Designing a minibinder against phosphoserine phosphatase 1

The target is phosphoserine phosphatase 1 from Bacillota, possibly a single domain of the protein.

Target sequence: MIINLIRHGKTKGNSQKRYIGRTDEPLCEAGISELNNICYPPCDVLAVSPMKRCIMTADIIYPHMEMIICPELTEIDFGSFEGKNYIELSGNADYQKWIDSGGTLPFPGGEDLTSFKNRSIDGFMKLYSELPKNCKLSLIVHGGTIMSLMEHFSFPASSYYDNQCGNGHGFIVDFDGKNMRRTGEI

Starting binder sequence: MSEKEKKGLEELQEAIEKPLEYVLEELIEVIEEAMEYAEEIGDTALYQALEKSKTIAQVWLMIVRGEPD

The predicted pose of the binder on its target:
């Protein structure tokens, strides 16, 4: 199955470098404009995270297509970091510990990273199992979601933060039910 | 905060973050080169230390790019 892994377009919080997980922001004007400047691959099936930013991105990129809503593919809850940027978090001891861990420690009051990765993998596999193996899927989700899927499935193996992408960008992968082989960039 | 003040703050943040983004990209490349050397000589302890340093640099690259979501 060919899969287009697409990170949603830019929100106002993203433009301010803020942690946006459970915060349900729409795309900002600049984010909408940026999507119109990107060439997106065609797909047979469109699946999205239920967050406004993902639904709006899908509507812009693939107008008039029906969306499969994937509730398990929402972004991680950043807890006490939600809505703050790195300048505002400067001097916060929990933020410094999270940085020093290589981004692996739990977010205070937020979602456990292992639980987030597991639900992302499970939600993706549930979607995959319901689709024809030869279809082209576009999956419009979040940065953490893409990093979780690529860490788990990529061949050759990659680590979580190896798989960063910008708003409206992402990866084209060939998925065989076990391994994601990167074949292009979006 | 006024619209002018908000725009001014955003422009200042971008001016600071752009050089740091470039330096972090170069730092990651140098760490990866060092990891290749550590692998060639079979120094597992050095490889693991470099891998941790790469990860921290990658987290900061994500942060300064505005990609933490």
């Amino acid at each position: 199955m060919i899969i287009n892994l697409i990170r949603h377009g830019k929100t106002k919080g993203n433009s301010q470098k803020r942690y946006i997980g459970r915060t349900d922001e729409p795309l900002c004007e600049a984010g909408i404009s940026e999507l119109n400047n990107i060439c997106y691959p065609p797909c047979d099936v469109l699946a999205v995270s239920p967050m406004k930013r993902c639904i709006m991105t899908a509507d812009i990129i693939y107008p008039h297509m029906e969306m499969i809503i994937c509730p398990e593919l929402t972004e991680i809850d950043f807890g006490s970091f939600e809505g703050k940027n790195y300048i505002e978090l400067s001097g916060n001891a929990d933020y410094q510990k999270w940085i020093d861990s290589g981004g692996t420690l739990p977010f205070p009051g937020g979602e456990d990273l292992t639980s987030f990765k597991n639900r992302s993998i499970d939600g993706f596999m549930k979607l995959y199992s319901e689709l024809p193996k030869n279809c082209k899927l576009s999956l419009i989700v979040h940065g953490g979601t893409i990093m979780s899927l690529m860490e788990h499935f990529s061949f050759p193996a990659s680590s979580y933060y190896d798989n960063q992408c910008g708003n409206g960008h992402g990866f084209i992968v060939d998925f065989d039910g076990k391994n994601m082989r990167r074949t292009g960039e979006i | 905060m006024s619209e002018k003040e908000k725009k001014g703050l955003e422009e200042l943040q971008e001016a600071i973050e752009k050089p740091l983004e470039y330096v972090l990209e170069e730092l990651i490349e140098v760490i990866e080169e060092a990891m290749e050397y550590a692998e060639e000589i079979g120094d597992t302890a050095l490889y693991q230390a470099l891998e941790k340093s790469k990860t921290i640099a990658q987290v900061w690259l994500m942060i300064v790019r505005g990609e933490p979501d």

All structures and effects on binding described here are computational predictions, not measurements.

The predicted binding call for the binder replacements V59I and P68I is a gain. Position 59, in the second helix, still sits against target W98, G102 and Y161, and position 68, in the terminal loop, still rests on target Y19. Binder D69 trades its salt bridge with target R7 for a backbone hydrogen bond. Isoleucine may fill the aromatic patch better than valine, and removing proline may free the loop, but the effects cannot be separated. Both replacements carry forward.

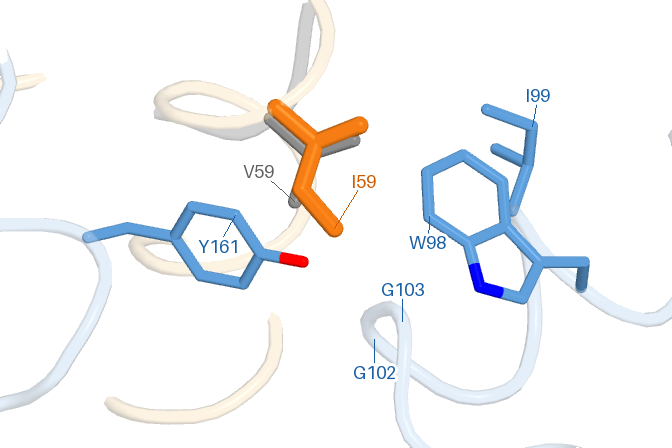
V59I beside target W98, I99, G102, G103 and Y161, with the old side chain in gray, the new one in orange and target residues in blue. Dashes in these pictures mark polar contacts in a single prediction; the description keeps to bonds found in a majority of the models.

The next design, with I59V, E67R and I68P, is flagged for a predicted loss of affinity. It undoes both isoleucines and puts a positive charge near target R7, although binder R67 keeps the glutamate's contacts with target C165 and G166. Binder D69 loses hydrogen bonds to target R7 and H142. The reversals, charge repulsion or both could be responsible.

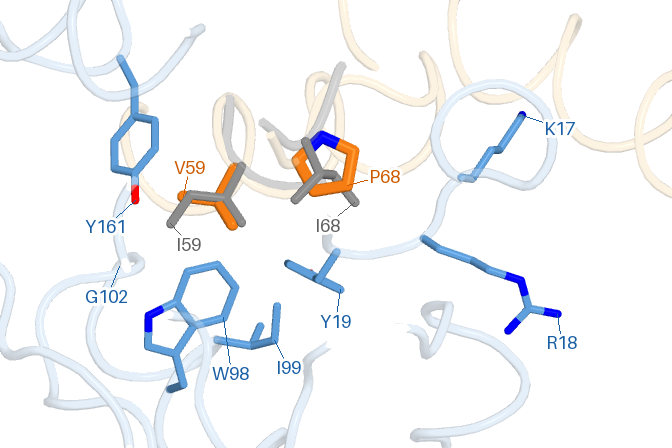
I59V and I68P with target K17, R18, Y19, W98, I99, G102 and Y161.

Consider E17R, I59S and D69Q. Relative to the best design so far, predicted affinity is lowered, and the binder shifts on the target. Binder E17, in the first helix, has a salt bridge to target K17 and a hydrogen bond to target Y86, whereas arginine finds no steady partner. Serine at 59 swaps nonpolar packing for a hydrogen bond to target Y161. Residue 69 leaves the pocket around target R7, H8 and H142 for target W98, G102 and G103. With so much disturbed, no single replacement can be blamed.

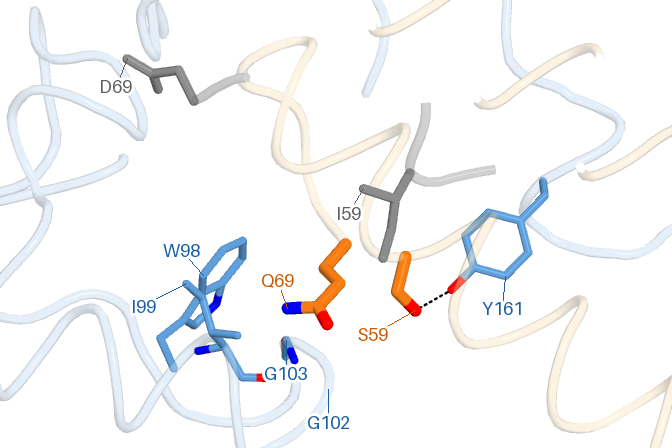
D69Q and I59S near target W98, G102, G103 and Y161, with the old binder laid onto the new pose.

For I56V, V64Y and I68L, the predicted call is essentially no change. Binder position 56 only grazes the target with either side chain. Binder Y64 keeps the backbone hydrogen bond to target K17 and reaches target Y86, while L68 stays on target Y19 and adds contact with target R18 and a backbone bond to target I20. Binder D69 exchanges some polar partners. The added contacts bring no net benefit, and the design is set aside.

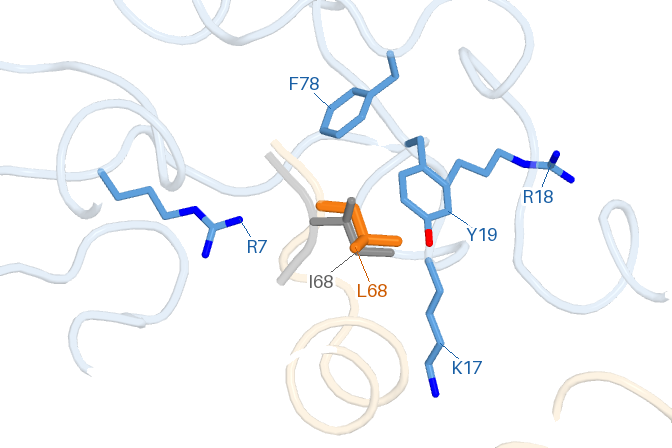
I68L among target R7, K17, R18, Y19 and F78.

I63V with E67D is flagged as making little difference to predicted affinity. Valine at 63 still meets target Y86. Aspartate at 67 leaves target C165 and G166 for a salt bridge with target R7, and binder D69 also pairs with that arginine while losing hydrogen bonds to it and to target H142. These exchanges may roughly cancel, and neither replacement is kept.

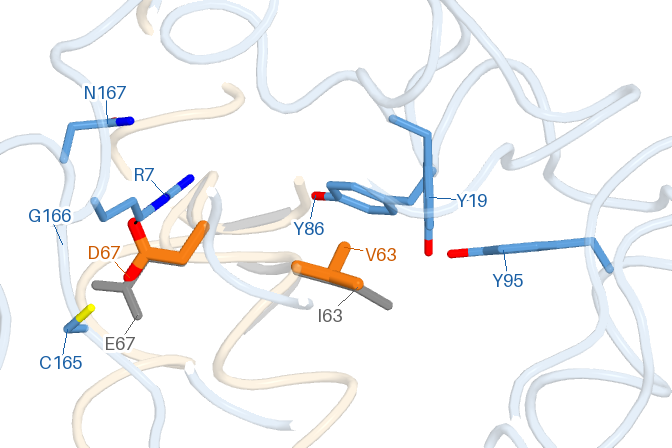
E67D and I63V with target R7, Y19, Y86, Y95, C165, G166 and N167.

Take E39K, E67Y and D69G together. The binder's predicted affinity is raised. Position 39 has no steady target contact, and tyrosine at 67 lies against target C165 and G166 as glutamate did. Glycine at 69 gives up the aspartate's bonds to target H8, H142 and R53, but keeps backbone hydrogen bonds to target R7 and G143 and puts no acidic side chain beside target E75. Binder I68 gains a backbone bond to target N14 and binder K52 reaches target D100 and S101, while the first helix loses some packing. Relief of charge repulsion is one possible explanation, though no replacement is isolated. All three carry forward.

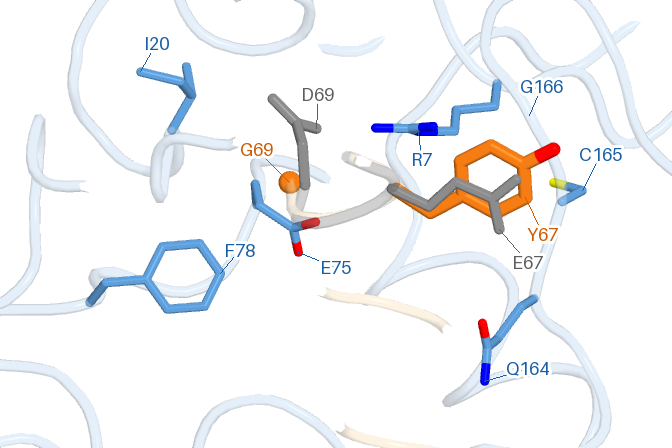
D69G and E67Y with target R7, I20, E75, F78, Q164, C165 and G166.

The computed binding call for P19A is a gain. Neither residue makes steady contact with the target, yet far along the chain binder I68 gains a backbone hydrogen bond to target R7. Position 19 lies within the first helix, where proline interrupts backbone hydrogen bonding and alanine fits well, so a more regular helix may position the binder better. A19 joins the best design so far.

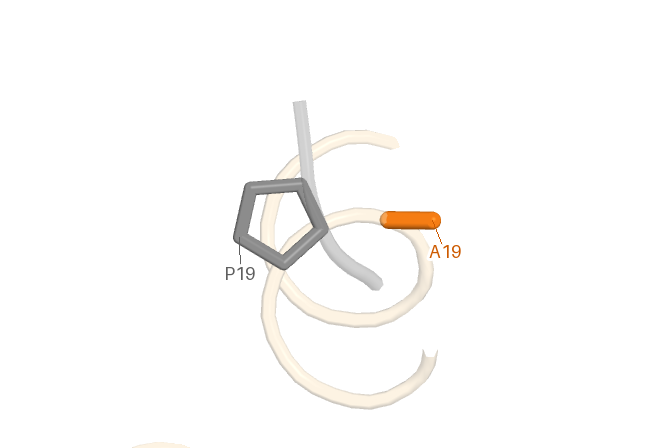
P19A, with no target residue close enough to be drawn.

E17F with M62Y draws a flag for lower predicted affinity. Phenylalanine at 17 touches target K17 and Y86 but cannot form the glutamate's salt bridge or hydrogen bond. Tyrosine at 62, in the second helix, keeps the methionine's contacts with target Y161 and Q164 and adds target M147. The backbone bond to target R7 moves from binder I68 to Y67. Losing the polar pairing at 17 is a plausible cost, though the bulkier residue at 62 could also contribute.

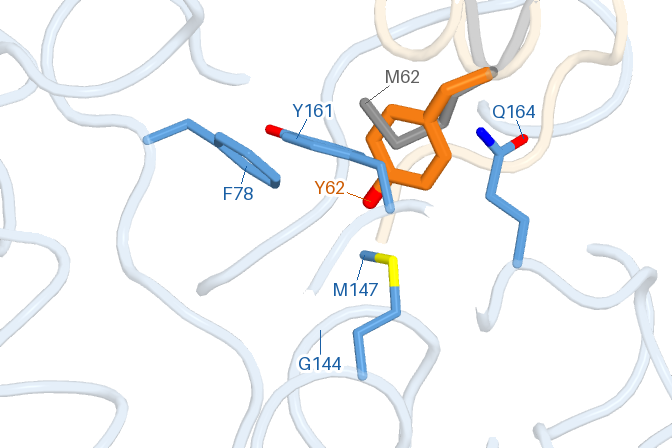
M62Y beside target F78, G144, M147, Y161 and Q164.

Consider V64L, R65K and I68P. Against the best design so far, modelled affinity falls. Leucine at 64 adds contact with target Y86, and position 65 remains marginal. Proline at 68 keeps target Y19 and gains a backbone bond to target I20, but loses the isoleucine's contact with target F78 and its backbone bonds to target R7 and N14. Binder G69 also lets go of target G143. The rigid proline ring may keep the loop from seating as before.

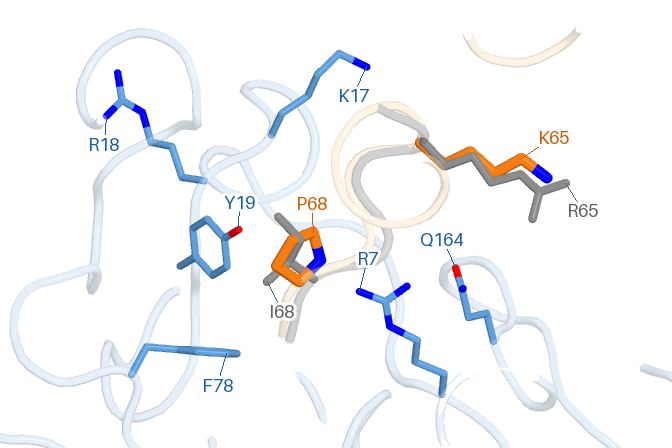
I68P and R65K with target R7, K17, R18, Y19, F78 and Q164.

The predicted call for Q13E and V64E is a loss. Binder Q13, in the first helix, rests against target I87, and glutamate drops that contact, perhaps because a charge suits a nonpolar neighbour poorly. Binder E64 adds a salt bridge to target K17, but binder E17 loses its hydrogen bond to target Y86 and binder I68 its bond to target R7. The new ion pair does not rescue the design.

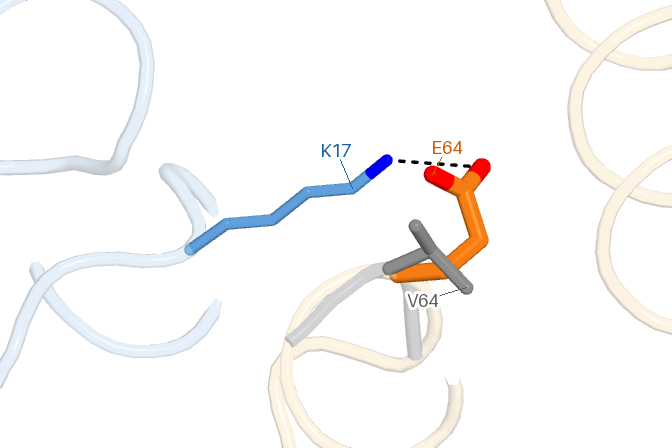
V64E beside target K17.

I59Y with Y67Q is flagged for a large loss of predicted affinity. Tyrosine at 59 still meets target W98 and Y161 but touches target I99 in place of G102. Glutamine at 67 keeps target G166 and loses C165. Binder K52 leaves target S101, and binder I68 loses its bond to target R7. A large ring may fit poorly where isoleucine sits, although the change at 67 could share the blame.

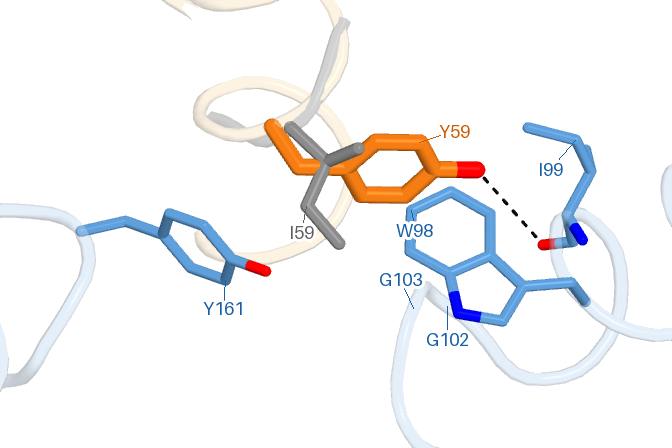
I59Y among target W98, I99, G102, G103 and Y161.

Now take Q13E with R65H. Predicted affinity is lower than for the best design so far. Glutamate at 13 again loses target I87, histidine at 65 gives up the arginine's faint contact with target K17 and Q164, and binder I68 again loses its bond to target R7. Two losing designs sharing Q13E cast suspicion on it, though it is not tested alone.

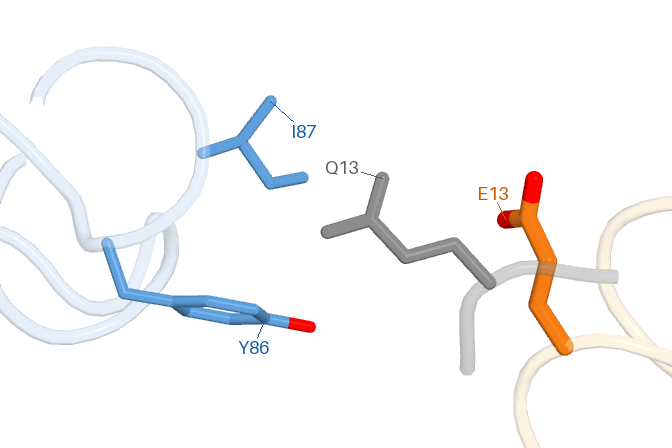
Q13E near target Y86 and I87.

For G66Y, the computed binding call is a loss. Binder G66, at the start of the terminal loop, only brushes target R7, N14, K17 and N167. Tyrosine presses against target S15 and K17, and binder V64 loses its backbone hydrogen bond to that lysine. The loop probably benefits from glycine's small size or flexibility here.

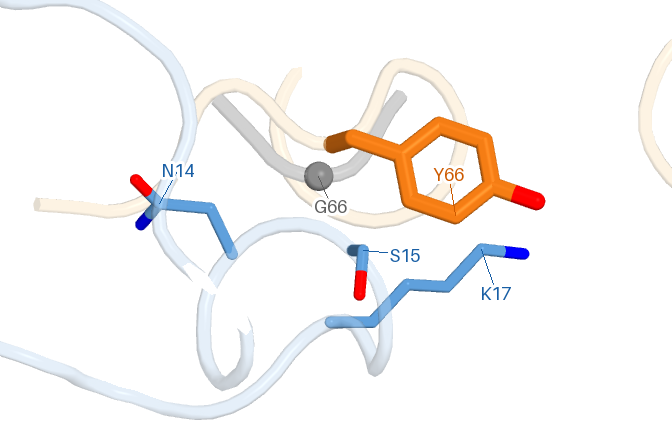
G66Y beside target N14, S15 and K17.

The flag on K54P with M62L is a predicted drop in affinity. Proline removes the salt bridge from binder K54 to target D162 and is likely to strain the second helix. Leucine at 62 touches target M147 as well as Y161 and Q164, but loses the backbone bond to Q164. New hydrogen bonds from binder Q58 and R65 to that target glutamine do not compensate. Either replacement could contribute.

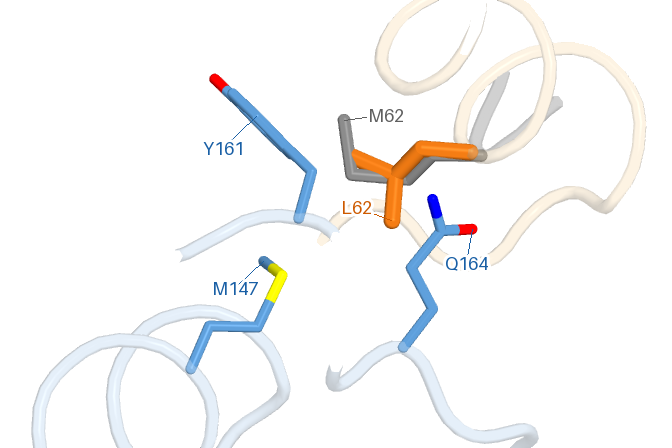
M62L with target M147, Y161 and Q164.

Consider I59F and L61F. The binder's expected affinity is lowered. Position 61 barely reaches target Q164 before or after. Phenylalanine at 59 keeps the isoleucine's partners and adds target I99 and G103, but binder K52, T55 and W60 lose contact with target S101, G102 and Y86, respectively. As with tyrosine, a ring at 59 may prop the helix away from its other partners.

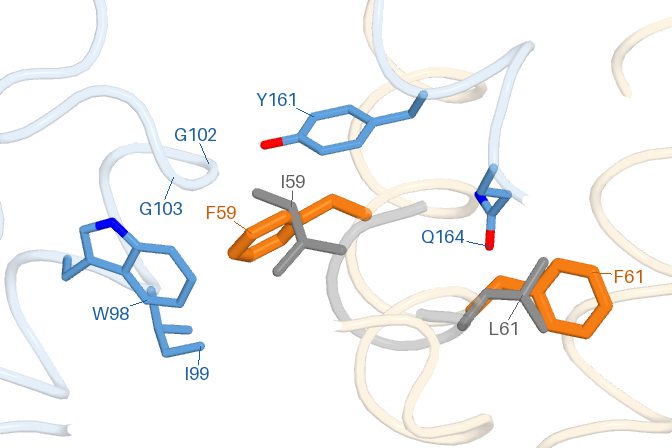
I59F and L61F with target W98, I99, G102, G103, Y161 and Q164.

The predicted binding call for R65K alone is no appreciable change. Arginine only skims target K17 and Q164, and lysine skims K17, so this position at the end of the second helix seems to contribute little. R65 stays.

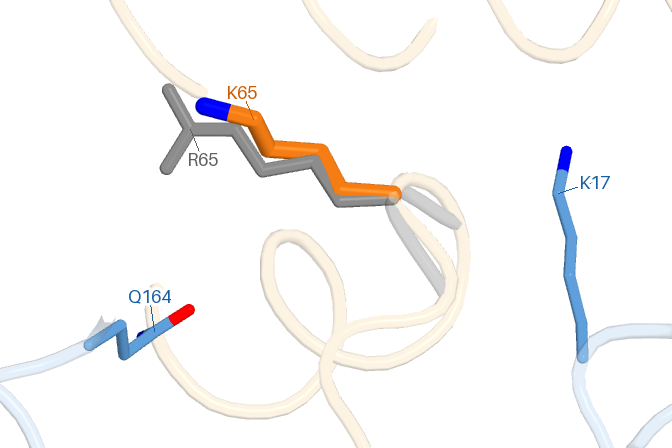
R65K near target K17 and Q164.

Y22E, R65A and Y67R are flagged as leaving predicted affinity about the same. Binder position 22 has no steady target contact, and 65 stays marginal. Arginine at 67 keeps target C165 and trades G166 for packing and a hydrogen bond with target Q164. Binder G66 gains a backbone bond to target R7, while binder K52 and M62 lose packing against target S101 and Q164. Arginine at 67 thus appears tolerable in this setting, but none of these replacements is kept.

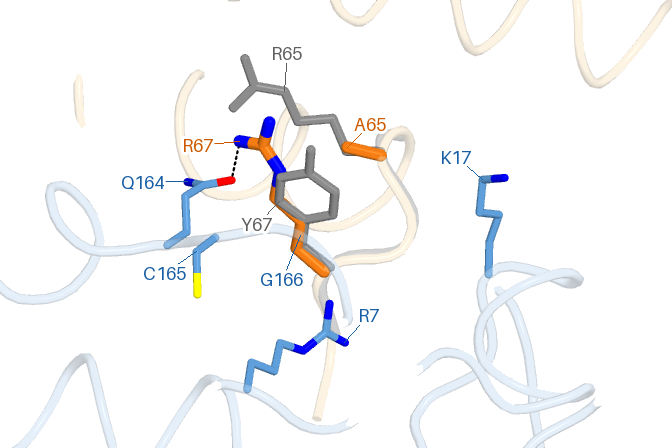
Y67R and R65A with target R7, K17, Q164, C165 and G166.

The best design overall carries P19A, E39K, V59I, E67Y, P68I and D69G. It is predicted to bind far better than the starting design, with a confidently modelled interface.

Final binder sequence: MSEKEKKGLEELQEAIEKALEYVLEELIEVIEEAMEYAKEIGDTALYQALEKSKTIAQIWLMIVRGYIG

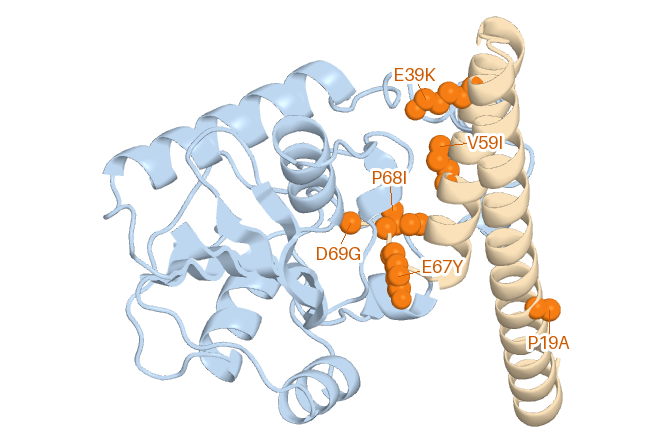
The final complex, with the target in pale blue, the binder in pale orange and side chains that differ from the start as orange spheres.

The predictions favor a binder whose second helix lays nonpolar side chains against the target's aromatic residues: isoleucine at 59 against target W98 and Y161, W60 and I63 against target Y86, and M62 against target Y161 and Q164. Around them, the favored design keeps binder E17 paired with target K17 and Y86, binder K54 and Q58 with target D162, and uncharged Q13 against target I87. In the terminal loop, the predictions favor glycine at 66 and 69, tyrosine at 67 and an aliphatic residue at 68 against target Y19, with backbone hydrogen bonds to target R7, N14 and G143. Position 65 is comparatively permissive.

They disfavor proline at 19 and tyrosine at 66. On the less direct evidence of combined replacements, they also disfavor aromatic rings or serine at 59, proline at 54 or 68, glutamate at 13 and removal of the acid at 17. Extra contacts alone are a poor guide, especially when they displace existing packing or backbone bonds.